Scientist: The target is a cupin domain-containing protein from Acaryochloris, with this sequence: MFNAPMLTLEKLADSQPLPLLNQRTWGAFSILDEGARYKIKRVEVKPGHSLGLHLHYHRSEHWIVVAGIAKVTCGDQEILLSANQSSYIPRYTMHCLENPGIVPLILIEVQNGEYLQEDDIVHYQK

The starting design is a 77-residue minibinder: MSERDRRRNELLDRLLVRGDQSPETVEEALAFLDEQGILSRRLRRLGREAMRTGSFEAAALFRAYFIVAVPAADARR

Computed backbone of the complex, before any changes:
């Protein structure tokens, strides 16, 4: 797999914003790069919003905060992260990303695994 | 666990858990990738940009690609 998503980012960074921004009620994300066993996203979460509690069977994730404050629930642990801090989410582990602050939360999400389609997700009430 | 796995995990801990983006740690990460034969031009440029600017976004992207460059079996940590 030869760098097609990265080439797109480099070309667009010269003169344009990031390409497709996937809008959600909690904010938005862009896919910055992907390969057979990884995906890298830039994620923006509106103040006071969260992505909801969920887990993935076939991937792990790293969340690396760029700006704002992230409230991360991972298993039974809860931690606040600020810029430059990060958290690791193992496979099959309940987790939630929340922005408890008053400015946008921006982070880089790295997914690693054998199956990275968006249907690998189990949502939990609450 | 191999010695290379321990060294990579230690670098991941410093870069991610401790938030260490010092030029020294970034250089050690680059050297490790070079020793493994998996240091790309892009990853080298991201590391240098992070060291040069101190940008949190550049540092986060460098860390993201460092994580991606490691073998999948080690990514579970």
């Amino acid at each position: 797999m030869f760098n097609a998503p990265m080439l797109t980012l480099e070309k667009l960074a010269d003169s344009q914003p990031l390409p497709l921004l996937n809008q959600r009620t909690w904010g938005a994300f862009s896919i910055l790069d992907e390969g057979a066993r990884y995906k890298i996203k830039r994620v923006e979460v509106k103040p006071g919003h969260s992505l909801g509690l969920h887990l993935h069977y076939h991937r792990s994730e790293h969340w690396i905060v760029v700006a704002g404050i992230a409230k991360v629930t991972c298993g039974d642990q809860e931690i606040l992260l600020s810029a430059n801090q990060s958290s690791y989410i193992p496979r099959y582990t309940m987790h939630c990303l929340e922005n408890p602050g008053i400015v946008p939360l921006i982070l880089i999400e790295v997914q690693n695994g054998e199956y990275l389609q968006e249907d690998d997700i189990v949502h939990y009430q609450k | 666990m191999s010695e290379r796995d321990r060294r990579r995990n230690e670098l991941l801990d410093r870069l991610l858990v401790r938030g260490d983006q010092s030029p020294e740690t970034v250089e050690e990460a680059l050297a490790f990738l070079d020793e493994q034969g998996i240091l790309s031009r892009r990853l080298r440029r991201l590391g240098r940009e992070a060291m040069r600017t101190g940008s949190f976004e550049a540092a986060a992207l460098f860390r993201a690609y460092f994580i991606v460059a490691v073998p999948a079996a080690d990514a579970r940590r």

How does it sit on the target?

Colleague: The structures and binding effects here are all computed predictions, not measurements. The binder lays helix 4 across the target's strands, where binder residues A60, L61, A64, I67 and V68 cover a largely hydrophobic patch formed by target Y38, I40, H62, I64, I108 and V110. Binder G19, Q21, F56 and R63 gather around target N84, and the backbone of binder L16 hydrogen-bonds to target S86. Salt bridges join binder E57 to target R42, and the binder's own R42 to target E10.

Scientist: What's E57->D likely to do to binding?

Colleague: Likely diminish it sharply, so the starting design remains the parent. Aspartate keeps the charge but is one methylene shorter, apparently too short to reach target R42, and it only grazes target V66. The binder shifts, and its A60, L61 and I67 lose contact with target I64, I108 and V110, respectively.

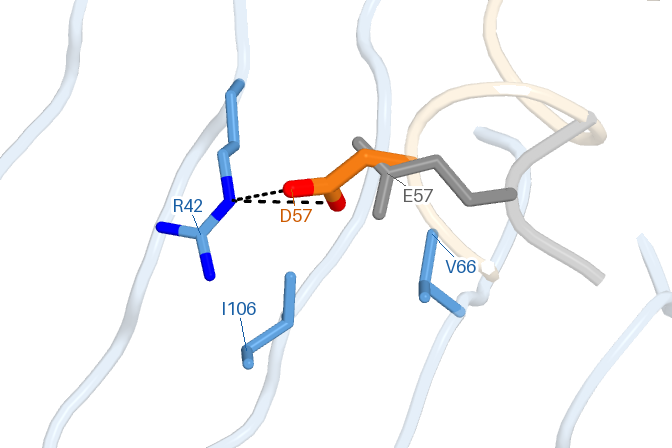
E57->D beside target R42, V66 and I106, with the old side chain gray, the new one orange and target residues blue. These views use one predicted model apiece and draw its polar contacts as dashes; the text goes by what most predictions agree on, which may be fewer bonds.

Scientist: Will Q21->K let the binder engage the target more strongly?

Colleague: Yes, much more strongly in the prediction, and this mutant becomes the parent. The loop residue rests against target N84 as either glutamine or lysine. Elsewhere, binder R42 gains a salt bridge to target D33, but the local contacts don't explain so large a gain.

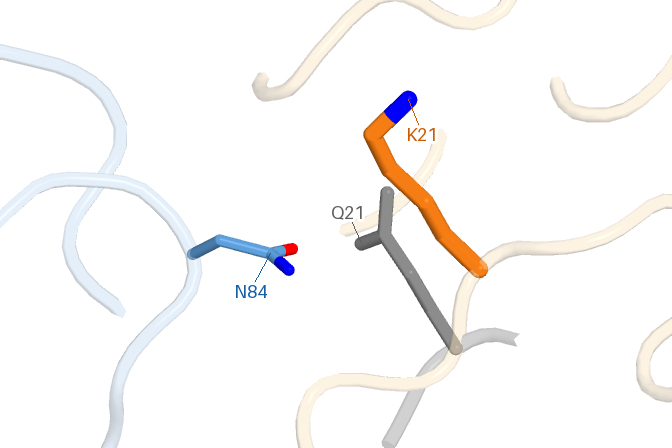
Q21->K beside target N84.

Scientist: Would R42->F, R52->K and V68->F together disrupt binding?

Colleague: Yes, binding is predicted to be badly disrupted, and the parent stays. In the parent's helix 3, R42 pairs with target D33 and R52 has no consistent partner, while V68 in helix 4 sits against target Y38 and I40. The mutant can't be placed reliably on the target. Phenylalanine may be too bulky at 68, but no single substitution can be blamed.

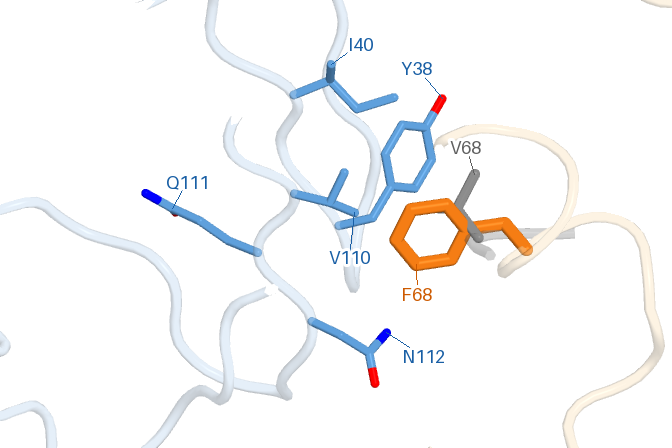
V68->F among target Y38, I40, V110 and N112.

Scientist: What happens to binding in the A64->M mutant?

Colleague: It likely goes down steeply, so alanine stays. Binder A64 lies against target I40, in the middle of helix 4's contact face. With methionine, no dependable bound arrangement emerges. My inference is that the helix lies too close to the strands here to admit a long side chain.

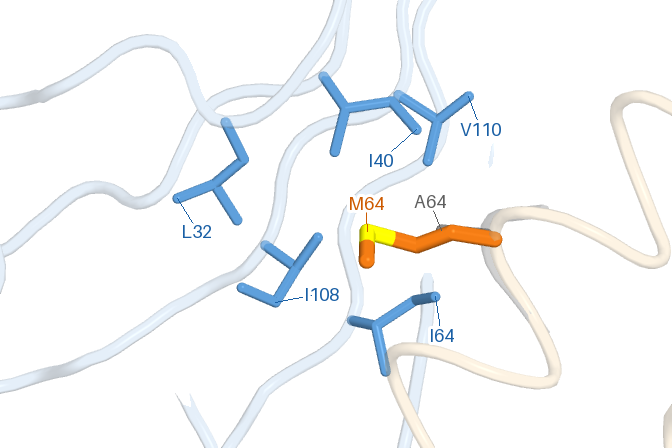
A64->M among target I40, I64, I108 and V110.

Scientist: Is the effect of L12->Y on affinity positive, negative, or null?

Colleague: Positive, as modelled, and this is the new parent. Leucine at this helix 1 position makes no lasting contact with the target. Tyrosine leans against target H62 and hydrogen-bonds to it. A ring tipped with a hydroxyl suits histidine, which is both aromatic and polar, and that plausibly explains the gain.

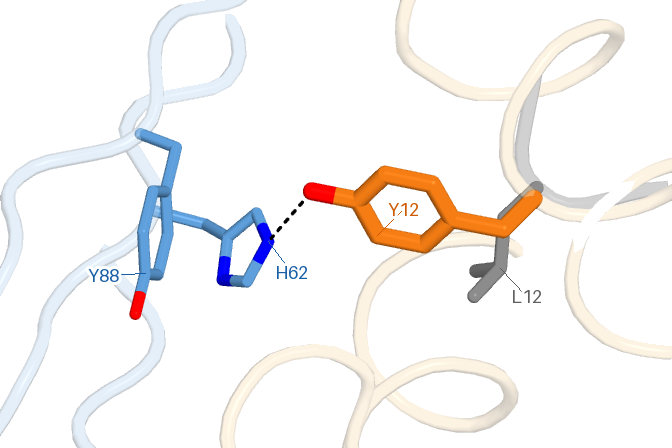
L12->Y beside target H62 and Y88.

Scientist: Does the mutant with R42->V, A60->L and L61->V hold on to the target more tightly?

Colleague: Seemingly not; its predicted grip loosens greatly, and none of these is kept. In the parent, R42 bridges to target D33, A60 meets target I64 and I108, and L61 also meets I108. The mutant's placement is too uncertain to read contacts from. Enlarging 60 while shortening 61 could spoil the fit around I108, though the substitutions' effects can't be separated.

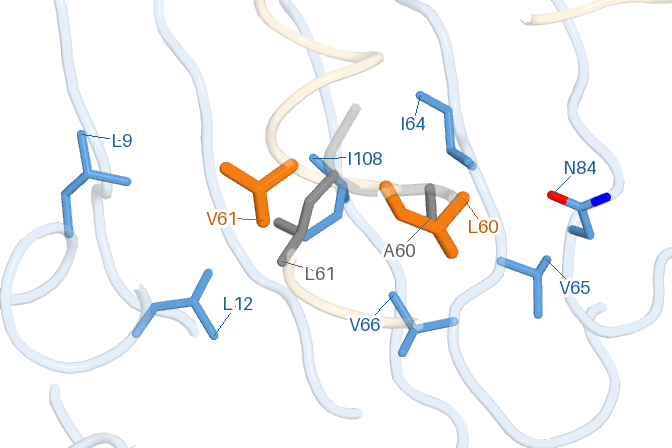
A60->L and L61->V near target I64, V66 and I108.

Scientist: What's A60->F alone likely to do to binding?

Colleague: Likely diminish it severely, so the parent stands. The ring keeps alanine's partners, target I64 and I108, and adds target V66 and N84. But the binder moves. Its R63 gains a hydrogen bond to the target N84 backbone and its P71 reaches target N112, while its F56 leaves target A83 and N84 and its E57 loses the bridge to target R42. Making room for the ring seems to cost more than the new contacts repay.

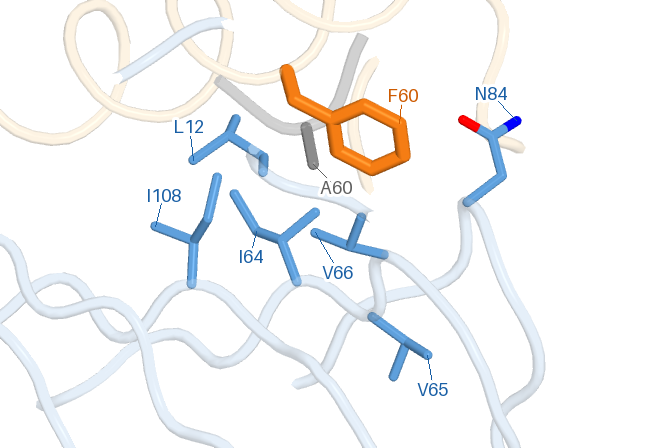
A60->F among target I64, V66, N84 and I108.

Scientist: Will R42->I let the binder engage the target more strongly?

Colleague: No, it's expected to engage about as strongly, and arginine stays. Isoleucine gives up the salt bridge to target D33 and finds no stable partner, and the binder shifts. That suggests the bridge is dispensable, and makes it a doubtful explanation for the gain from Q21->K.

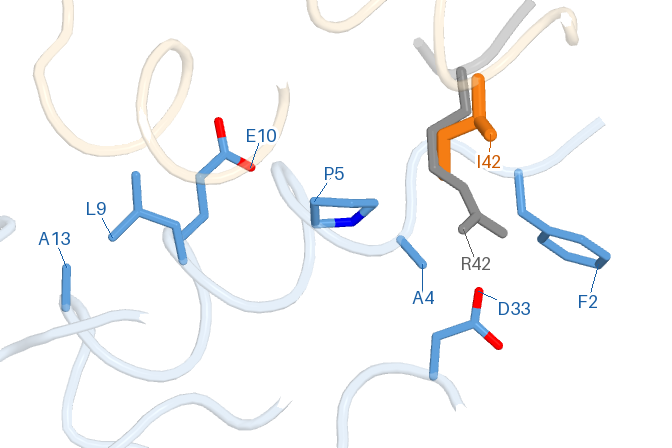
R42->I with target L9, E10 and D33.

Scientist: Would A64->V disrupt binding?

Colleague: Yes, modelled binding is heavily disrupted, so it isn't carried forward. Alanine fits against target I40, whereas valine leaves the binder without a convincing placement. Both a long, flexible side chain and a short, branched one fare poorly, which points to very little room at binder position 64.

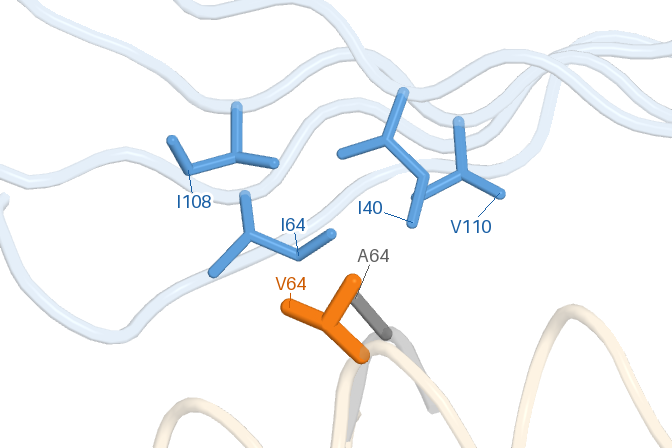
A64->V among target I40, I64, I108 and V110.

Scientist: What happens to binding in the R42->K mutant?

Colleague: It likely stays put, and so does the parent. Lysine preserves the positive charge and the salt bridge to target D33. Since isoleucine does about as well without either, this binder position appears tolerant.

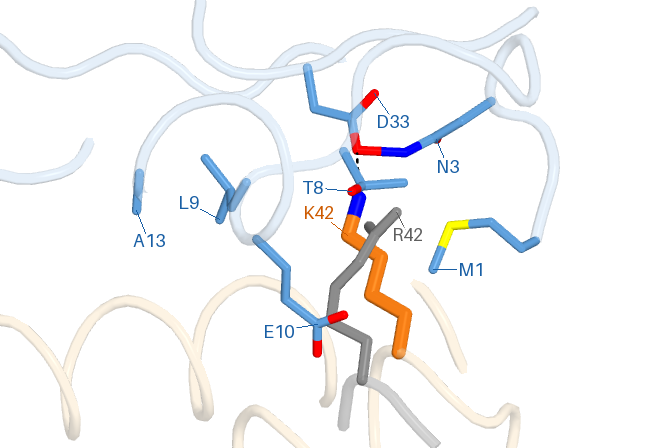
R42->K with target L9, E10 and D33.

Scientist: Is the combined effect of R7->Q, Y65->H and P71->A on affinity positive, negative, or null?

Colleague: Positive in the prediction, and all three pass into the new parent. Binder position 7, in helix 1, has no regular target contact either way. In helix 4, H65 still lies against target I40 but lacks tyrosine's hydrogen bond and packing with target D33. A71 just brushes target N112, where proline had no steady partner. Alanine generally suits a helix better than proline, but the contacts don't explain the gain, and the credit can't be divided.

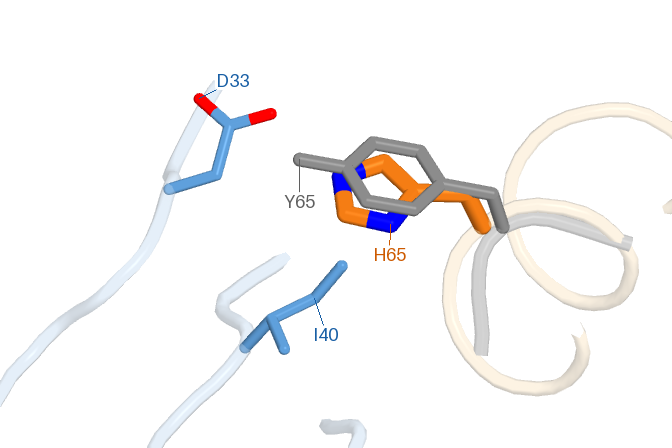
Y65->H beside target D33 and I40.

Scientist: Does the mutant with K21->E, I67->T and A71->S hold on more tightly?

Colleague: Seemingly not; its computed grip is far looser, so the parent is unchanged. Binder I67 nestles against target H62 and V110, which the smaller, more polar threonine hardly reaches. E21 trades packing against target N84 for a hydrogen bond, and S71 skims target N112 as alanine does. Binder R63 gains a hydrogen bond to the N84 backbone, while binder F56 loses contact with target V66. Lost hydrophobic packing at 67 is a plausible cause, but it isn't isolated from the other substitutions.

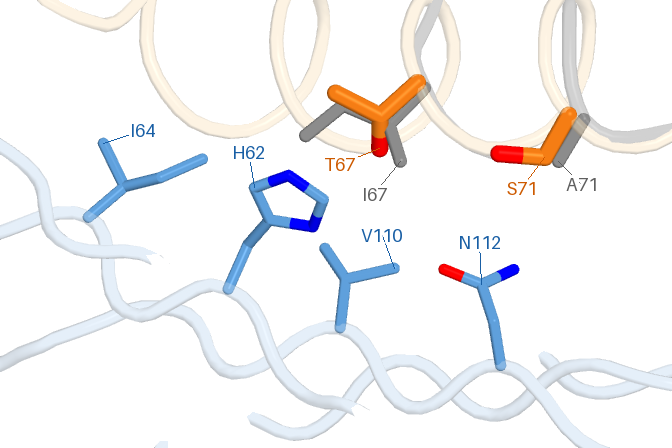
I67->T and A71->S near target H62, V110 and N112.

Scientist: What's K21->T likely to do to binding?

Colleague: Likely nothing much, and lysine stays. Threonine hydrogen-bonds to target N84 instead of resting against it. Binder L16 picks up contact with target H62, binder H65 with target D33, and binder R63 bonds to the N84 backbone, all without a clear benefit. Position 21 apparently doesn't require a positive charge.

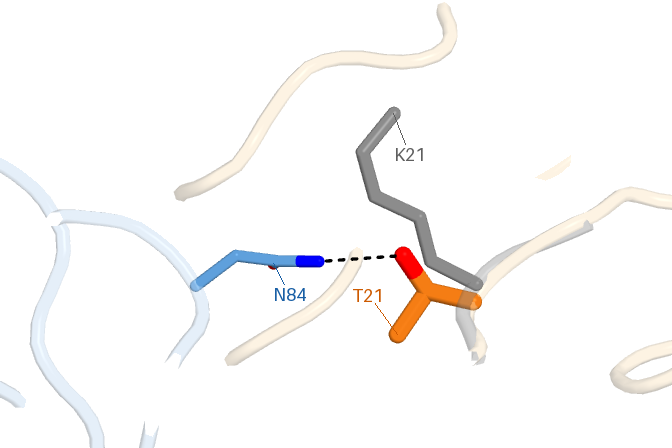
K21->T beside target N84.

Scientist: Will A60->G let the binder engage the target more strongly?

Colleague: No, less strongly by prediction, so alanine is retained. Without the methyl group, contact with target I64 and I108 becomes marginal, and glycine also tends to destabilize helices. Taken with the larger loss from phenylalanine, this suggests a space about the size of alanine.

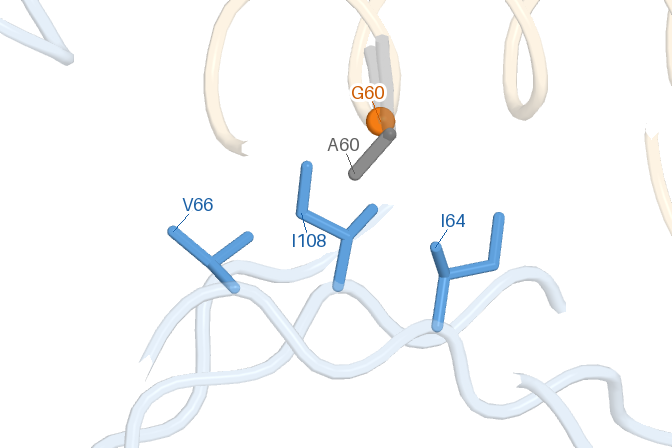
A60->G near target I64, V66 and I108.

Scientist: Would R63->H disrupt binding?

Colleague: Yes, a major disruption is predicted, and the parent keeps arginine. From helix 4, R63 lies along target I64 and hydrogen-bonds to target N84. Histidine preserves the I64 contact but loses the hydrogen bond, probably because it lacks arginine's reach.

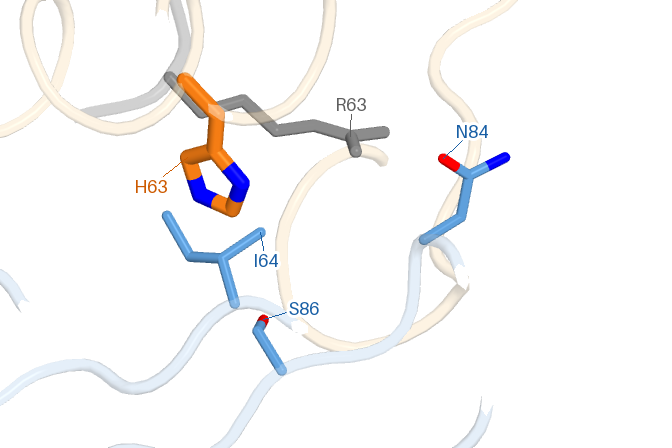
R63->H near target I64, N84 and S86.

Scientist: What happens to binding in the R76->E mutant?

Colleague: It likely stays about level, and the substitution isn't kept. Neither side chain, at the far end of helix 4, makes a persistent target contact, which is presumably why reversing the charge matters so little.

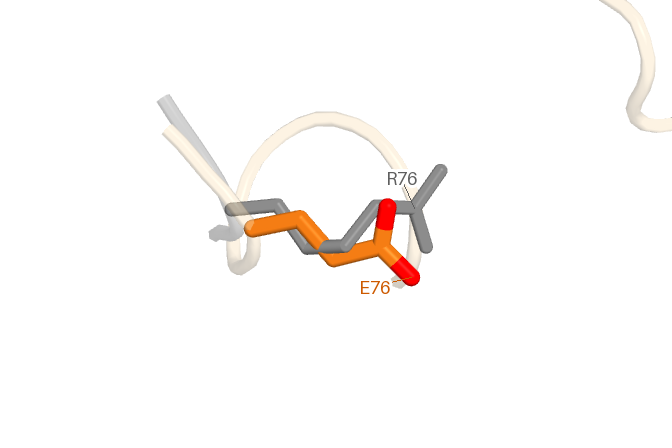
R76->E, with no target residue close enough to be drawn.

Scientist: Which design comes out best overall?

Colleague: The one carrying R7->Q, L12->Y, Q21->K, Y65->H and P71->A. It has a confidently modelled interface and is predicted to bind far better than the start. Its sequence is: MSERDRQRNELYDRLLVRGDKSPETVEEALAFLDEQGILSRRLRRLGREAMRTGSFEAAALFRAHFIVAVAAADARR

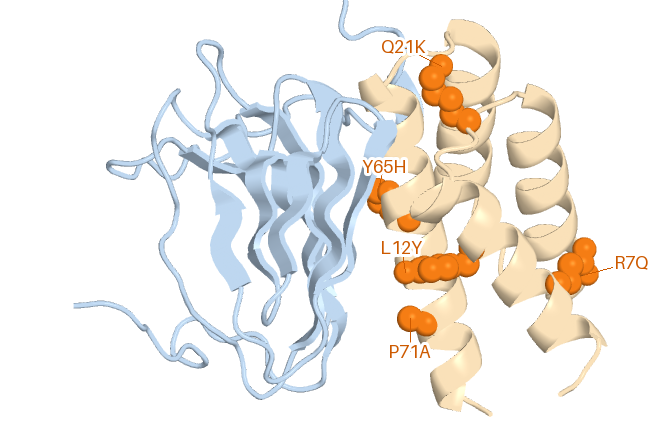
The whole final complex, with the target pale blue, the binder pale orange and the side chains that differ from the start as orange spheres.

Scientist: So what does this target want from a binder?

Colleague: The predictions favor a helix lying close against the hydrophobic strands, with alanine at binder positions 60 and 64 and the larger F56, L61, I67 and V68 around them. At the edges they favor long polar side chains: binder E57 reaching target R42, and binder R63 reaching target N84. They also favor tyrosine at binder 12 against target H62, and lysine at binder 21, where threonine does about as well. Q7, H65 and A71 are supported only as a set, while binder 42 tolerates lysine or isoleucine and 76 tolerates glutamate.

They argue against added bulk at 60 or 64, glycine at 60, and shorter side chains at 57 or 63. Threonine at 67 and phenylalanine at 68 are also suspect, though each appears only alongside other substitutions.